The binder covered a strand near the C-terminus of its target, a flagellar protein from Bacillaceae, along with the loop leading into that strand and parts of the neighbouring helices. All structures and binding effects described here came from computation, not experiment.

Target sequence: MENGIEKLKHLPLSLYRPIQKKQNDTSFQTLFQEKLTISKHARARLDERNIVISDEKWNLMEDRLSEAKQKGIQDALFLSNEGAFIISVKNSTLITAMNRKEAASQIFTNINGTILLD

Starting minibinder, 84 residues: QSFREQLSRAVEAMLRGEWLALDVEPARSAGVRSLILHRRGDDVSADADVDGEPIVARASPPSRAEEMRRFVDRVDAASRRAQQ

Here is the predicted structure of the unmutated complex.
């Protein structure tokens, strides 16, 4: 039942180091990776649609969340083969999920970015 | 519907403040490794990586529509080069 919607792995402790808050281009300091949490609503949607997100995909989503924050995106539509996801970039939270067919029939508003996942 | 057509529709929707989903498989077939569309107020930006070639556009009024159409053309051209 809880396929891949469980908490995903965070940064290994061996890579953890404090970093400067702001530098957005050239710093090679140890990074704080953004943790993407799953809202109660999104968890229900993932279950209802049988959407399974692999650990690798989840890590990619967290990397792209960090990039989205640097670009000033606040709310975004993330697109993948597994489905489409509305993510509050500001709150680092997966808000809802849908399968690809559902997403194809919708026009989204109240977001300010779209991100295609590899 | 081709990836170019989907991208054009998505960009035109963004100019209206609307957001459309894109199909991942046509994008992958076109050589697109990543795509980010973003709007902040009246400013729009688009970032793509087509088989390692970065394509970036940033635009404000009044030239947003033209610059975004050029972005779509550039992505399409890069996709065609990647397939040679």
């Amino acid at each position: 039942m809880e396929n891949g919607i469980e908490k995903l792995k965070h940064l290994p402790l061996s890579l953890y180091r404090p970093i400067q808050k702001k530098q957005n281009d050239t710093s090679f300091q140890t990074l704080f990776q953004e943790k993407l949490t799953i809202s109660k609503h999104a968890r229900a949607r993932l279950d209802e649609r049988n959407i399974v997100i692999s650990d690798e995909k989840w890590n990619l989503m967290e990397d792209r969340l960090s990039e989205a924050k640097q670009k000033g995106i606040q709310d975004a539509l993330f697109l993948s083969n597994e489905g489409a996801f509305i993510i509050s970039v500001k709150n680092s939270t997966l808000i809802t999920a849908m399968n690809r067919k559902e997403a194809a029939s919708q026009i989204f508003t109240n977001i300010n970015g779209t991100i295609l996942l590899d | 519907q081709s990836f170019r057509e989907q991208l054009s529709r998505a960009v035109e929707a963004m100019l209206r403040g609307e957001w459309l989903a894109l199909d991942v498989e046509p994008a992958r077939s076109a050589g697109v490794r990543s795509l980010i569309l973003h709007r902040r107020g009246d400013d729009v930006s688009a970032d793509a990586d087509v088989d390692g070639e970065p394509i970036v556009a940033r635009a404000s009024p009044p030239s947003r529509a033209e610059e975004m159409r050029r972005f779509v053309d550039r992505v399409d051209a890069a996709s065609r080069r990647a397939q040679q």

In the starting model, the binder's first strand paired with target N112, T114 and L116 through backbone hydrogen bonds, and a binder loop lay against target I107 and F108. Each design was made from the current lead, initially the starting sequence, and compared with it. Replacements always refer to the binder.

Once H38Q was introduced, the binder was predicted to hold the target more loosely. H38, on the pairing strand, had hydrogen-bonded to the backbone of target K71 and packed against target G72, I73 and N112. Glutamine kept the bond and touched K71 and I73, but left G72 and N112, and binder R39 lost a hydrogen bond to N112. A flexible amide may have filled this spot less well than a ring.

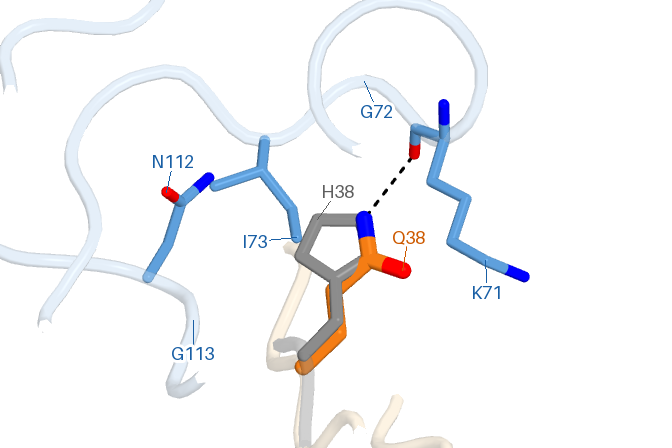
H38Q beside target K71, G72, I73 and N112, with the old side chain gray, the new one orange and target residues blue. The close-ups each come from a single predicted structure, whose polar contacts are dashed; the text follows the consensus of the predictions, so the two can differ.

Following H38D, predicted binding was far worse than for the current lead. No reliable bound arrangement emerged, so there were no new contacts to read. Aspartate is short and charged, plausibly a poor match for a site made of backbone and the hydrophobic target I73.

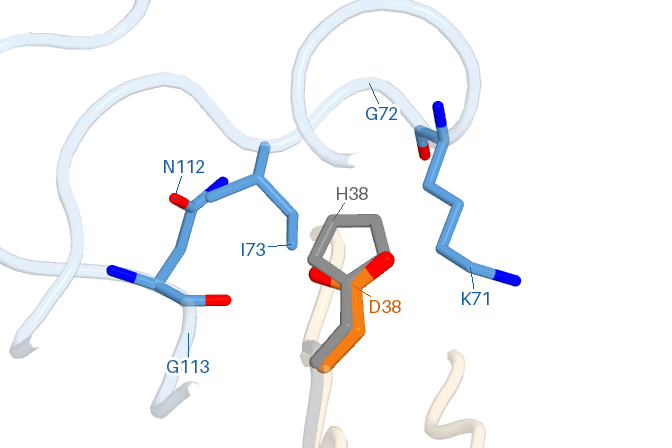
H38D, overlaid on the lead's pose, near target K71, G72, I73 and N112.

With W19F/D42E, the binder ranked above the current lead in predicted binding, and both replacements were carried forward. In the binder loop, W19 had packed against target F108 and I111 through T114, and hydrogen-bonded to the I111 backbone. Phenylalanine kept the main-chain bond to F108 but packed only on I111, N112 and G113. Binder R39 also lost a hydrogen bond to N112. Loop position 42 had no consistent target contact in either form. The smaller ring may have fitted more comfortably, but neither replacement was tested alone.

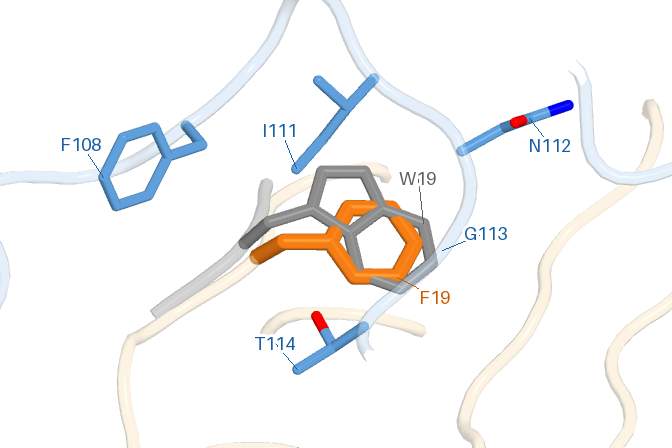
W19F with target F108, I111, N112, G113 and T114.

In the F19I/L20M variant, the modelled interaction was greatly weakened. Isoleucine kept the backbone bond to target F108 and added packing on target L77 and F108. Methionine gave up the hydrophobic contact L20 had made with target I107, and only grazed L77 and T114. New contacts from binder V24 and R28 to the target did not compensate.

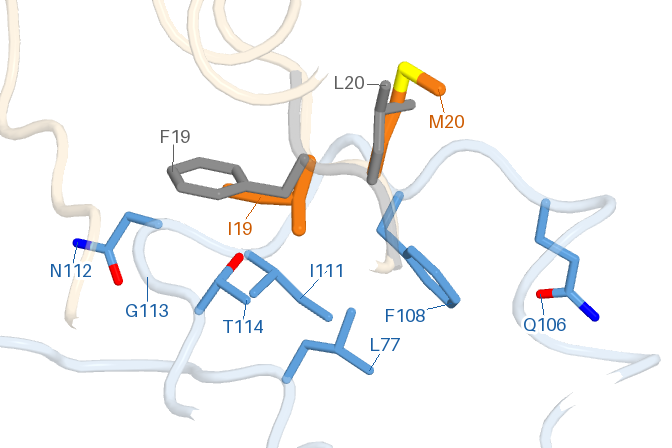
F19I/L20M with target L77, F108 and I111 through T114.

Taken alone, F19I also lowered the computed affinity sharply, so L20M was not needed for a large loss. Isoleucine again reached target L77 and F108, but it left N112, while binder H38 slipped off target G72. My inference is that a side chain branched close to the backbone sat differently from the flat ring, and that touching more residues did not mean fitting better.

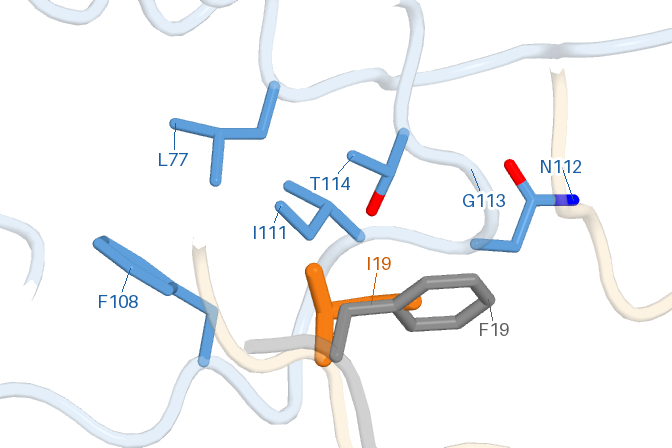
F19I with target L77, F108, I111, N112 and G113.

What happened with L37A was that predicted binding fell steeply. Alanine preserved this strand position's backbone hydrogen bond to target T114, but neighbouring binder H38 lost its packing on target G72 and N112. Leucine's side chain had no evident target contact, so it may have supported the binder's own fold and held the strand in place.

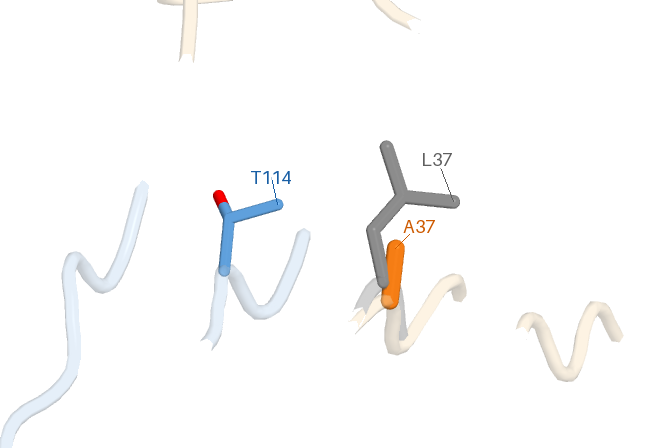
L37A opposite target T114.

Once E67D was made, the binder was predicted to bind more tightly, and this design became the current lead. Binder position 67, in the third helix, made no lasting target contact with either acid. Elsewhere, binder V24 packed on target L116, and binder R28 formed a salt bridge with target D118. Any effect was presumably indirect, and the contacts did not show how it arose.

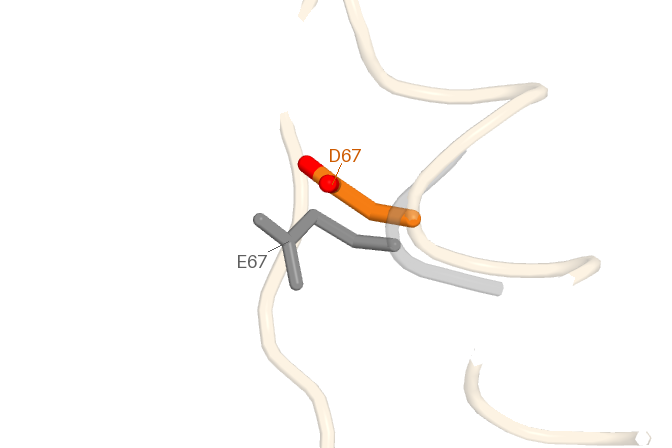
Binder replacement E67D, with no target residue close enough to be drawn.

Following H38R, the target was expected to be bound far less well than by the current lead. Like glutamine, arginine kept the hydrogen bond to the target K71 backbone and packed on K71 and I73 while leaving G72 and N112. The salt bridge from binder R28 to target D118 also disappeared. A long, positive side chain beside a target lysine may have added repulsion.

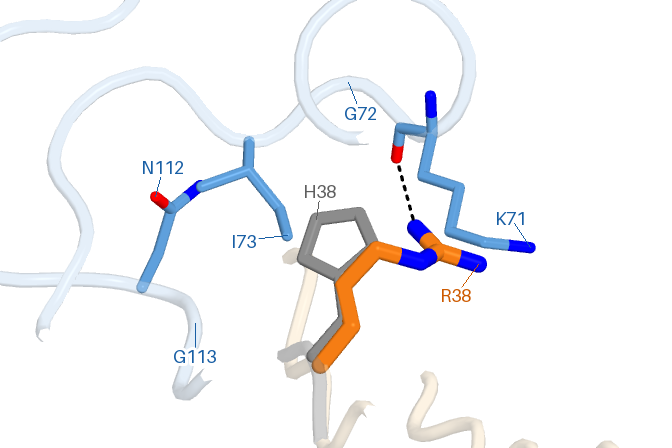
H38R with target K71, G72, I73 and N112.

With H38Y, the binder likely ranked above the current lead in affinity, and the tyrosine was kept. It packed on target K71 and I73, giving up histidine's hydrogen bond and its contacts with G72 and N112. However, binder R40 now touched target G72, R39 regained its hydrogen bond to target N112, and A21 reached target L79, although the R28 salt bridge was lost. Glutamine and arginine had retained the K71 bond and fared worse, which suggested that a ring against the lysine's hydrocarbon stem and I73 mattered more.

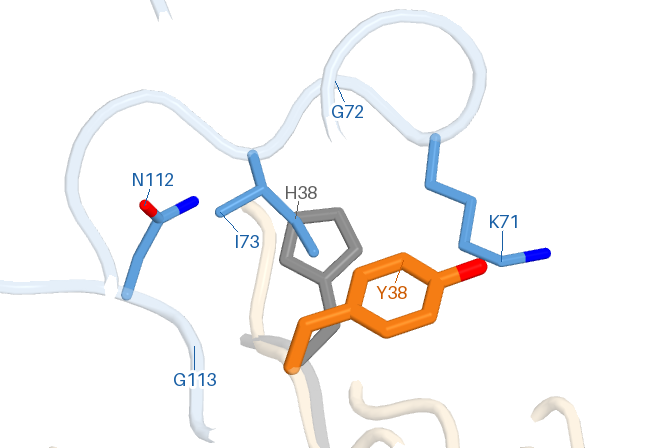
H38Y with target K71, G72, I73 and N112.

In the L22F variant, the predicted interaction was essentially preserved, and the lead stayed unchanged. This loop leucine had only brushed target L79 and L116. Phenylalanine packed properly against L79, as did binder V24, but the added hydrophobic contact brought no clear benefit.

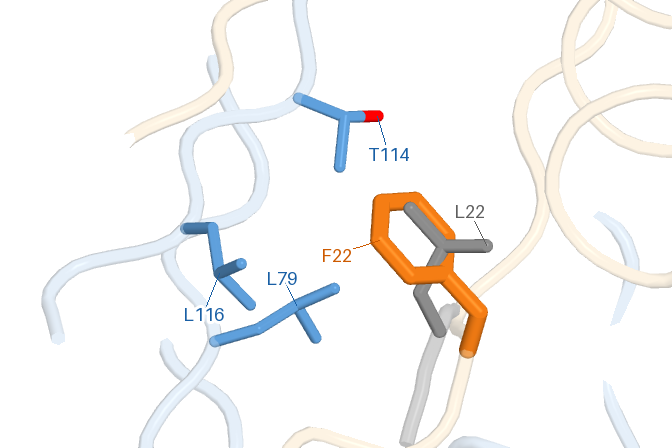
L22F near target L79, T114 and L116.

Next came I36R, which left the computed affinity far below that of the current lead. I36 had projected from the pairing strand against target E67, K71 and I115, whereas the arginine variant could not be placed on the target with confidence. Although target E67 offered an opposite charge, the site probably needed compact hydrophobic packing against I115 and the stems of the charged residues.

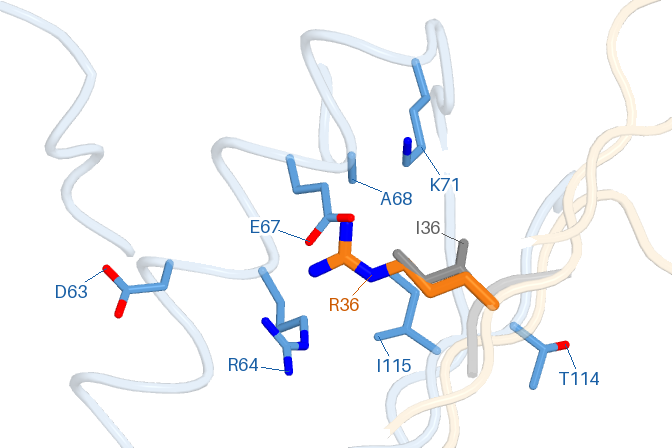
I36R, overlaid on the lead's pose, near target R64, E67, K71 and I115.

With R33E, predicted binding dropped a long way. R33, on the same strand, had made only marginal contact with target D118, and the variant gave no dependable pose. Reversing the charge may have repelled that aspartate or disturbed the binder itself; so faint a contact could not settle which.

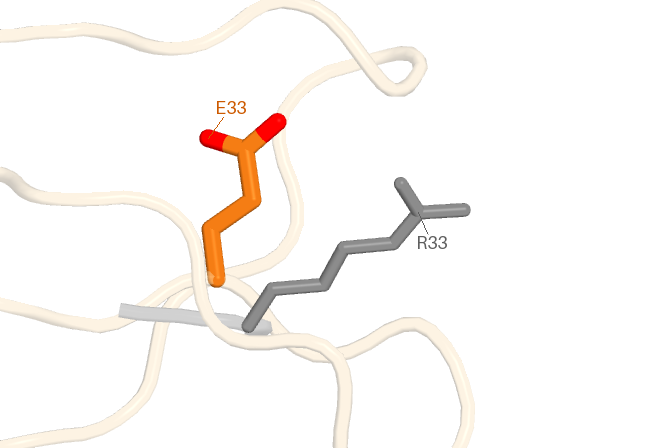
R33E, overlaid on the lead's pose, with no target residue close enough to be drawn.

Once R28T was in place, the binder was predicted to bind about as before, and the replacement was not kept. In the current lead, R28 on the second helix merely skimmed target N81 and D118, and threonine had no regular contact. The arginine seemed dispensable here, despite its earlier salt bridge.

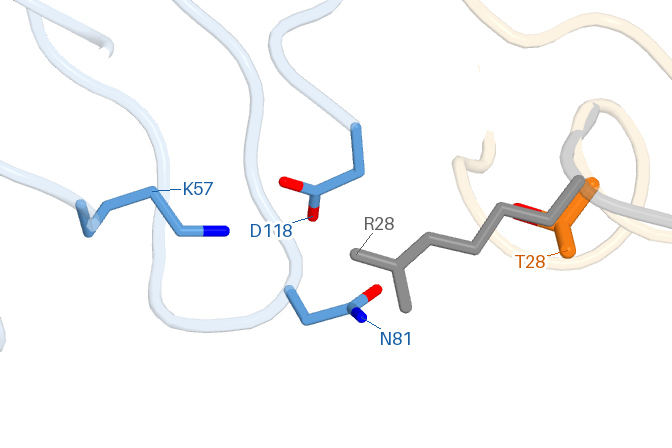
R28T near target K57, N81 and D118.

Following E18R, the target was expected to be bound about as well as by the current lead, which remained in place. Both side chains at this loop position packed on target I107, and binder V24 gained a contact with target D118. The tolerated charge reversal suggested that I107 used the hydrocarbon stem both residues share.

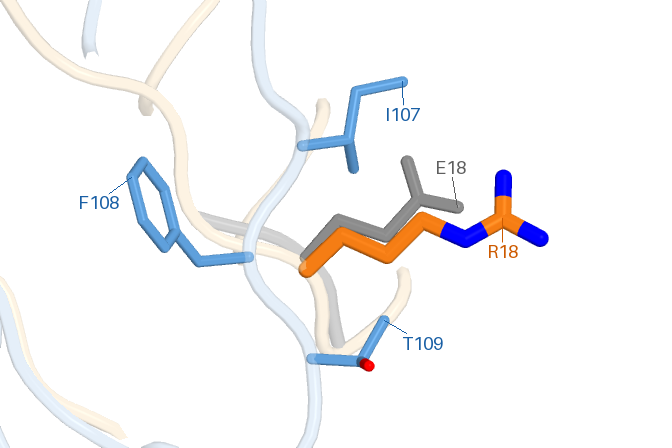
E18R with target I107, F108 and T109.

With R28S/L37N, the binder ranked far below the current lead in predicted binding. No credible complex was obtained, so the fate of the bond between binder position 37 and target T114 was unclear. The earlier results with R28T and L37A made the polar asparagine the likelier cause, though this pair did not isolate it.

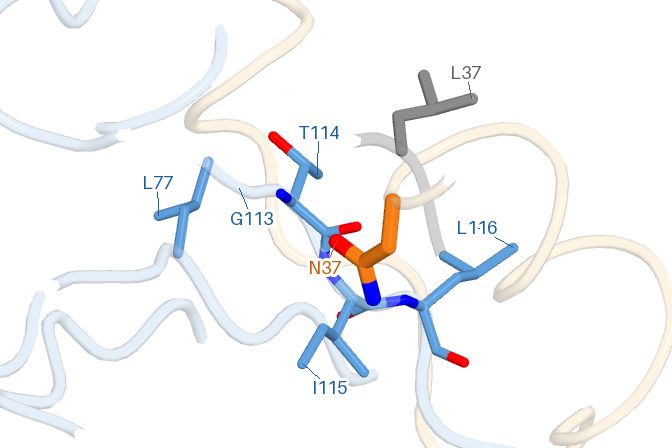
L37N, overlaid on the lead's pose, near target L77, T114, I115 and L116.

In the F19S variant, the modelled interaction was much weaker. Serine kept the main-chain bond to target F108, touched I111 and added a hydrogen bond to its backbone, but lost the packing on N112 and G113. The new polar bond apparently could not replace the surface a large side chain had covered.

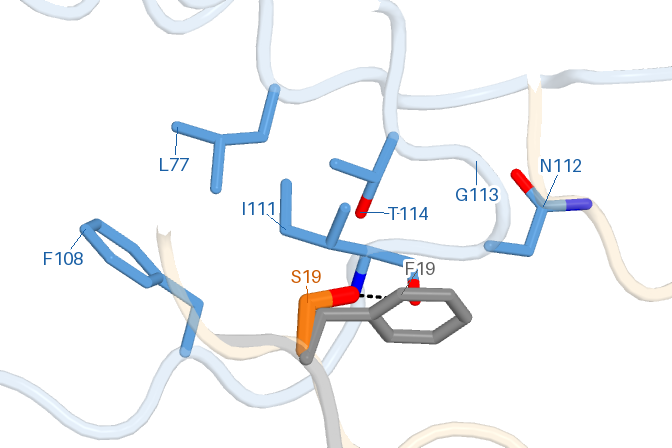
F19S with target F108, I111, N112 and G113.

For F19L/Y38F, the computed affinity was greatly lowered relative to the current lead. Leucine, like isoleucine, reached target L77 and F108 and left N112, and it also touched T114. Phenylalanine at 38 packed on target K71 and I73 as tyrosine had, while binder A21 lost target L79. The resemblance to F19I pointed toward the leucine, but a role for the missing tyrosine hydroxyl could not be excluded.

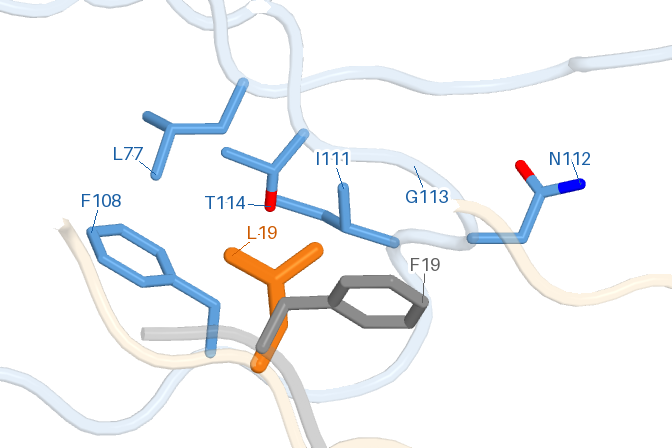
F19L with target L77, F108 and I111 through T114.

With F19M/R28K, predicted binding stayed about level, and neither replacement was adopted. Methionine retained the bond to target F108 and the packing on I111, N112 and G113, added T114, and stayed clear of L77. Lysine at 28 had no persistent target contact. An unbranched, flexible side chain may have followed the ring's footprint better than the branched ones.

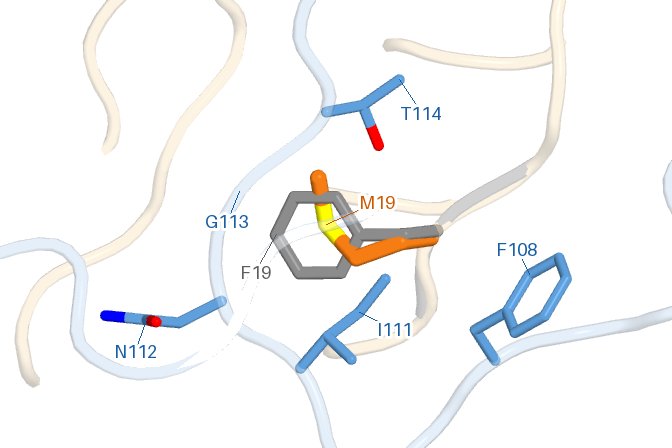
F19M with target F108, I111, N112, G113 and T114.

The best design overall carried W19F/H38Y/D42E/E67D. It was predicted to bind far better than the starting binder, with a confidently modelled interface.

Final sequence: QSFREQLSRAVEAMLRGEFLALDVEPARSAGVRSLILYRRGEDVSADADVDGEPIVARASPPSRAEDMRRFVDRVDAASRRAQQ

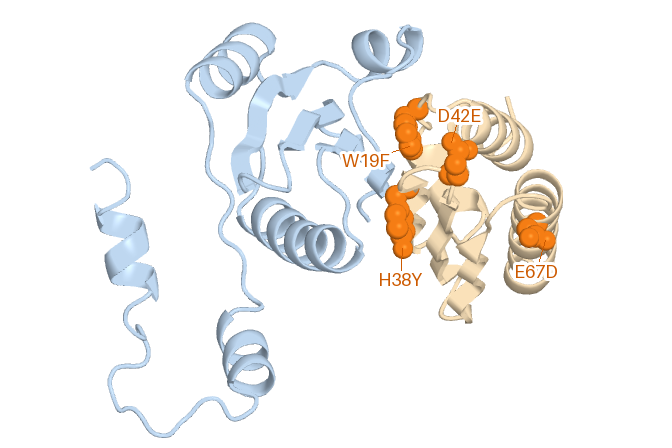
The final complex, with the target pale blue, the binder pale orange and side chains that differ from the start as orange spheres.

For this target, the predictions favored backbone pairing of binder L35, L37 and R39 with target L116, T114 and N112, supported by the right side chains. Binder position 36 suited a hydrophobic isoleucine against target E67, K71 and I115. Position 37 needed more than alanine, with leucine preferred. Position 38 favored a ring, best of all tyrosine, against target K71 and I73. Position 19 favored a large side chain over target I111, N112 and G113: phenylalanine, or perhaps methionine. The final model also had salt bridges from binder D23 to target R100 and from binder D47 to target K71, neither tested by replacement.

Binder positions 18, 22 and 28 tolerated change, and aspartate was preferred at the remote position 67. The predictions argued against arginine at 36, glutamate at 33, glutamine or a charged residue at 38, and serine, isoleucine or probably leucine at 19. Extra contacts alone were a poor guide to predicted binding.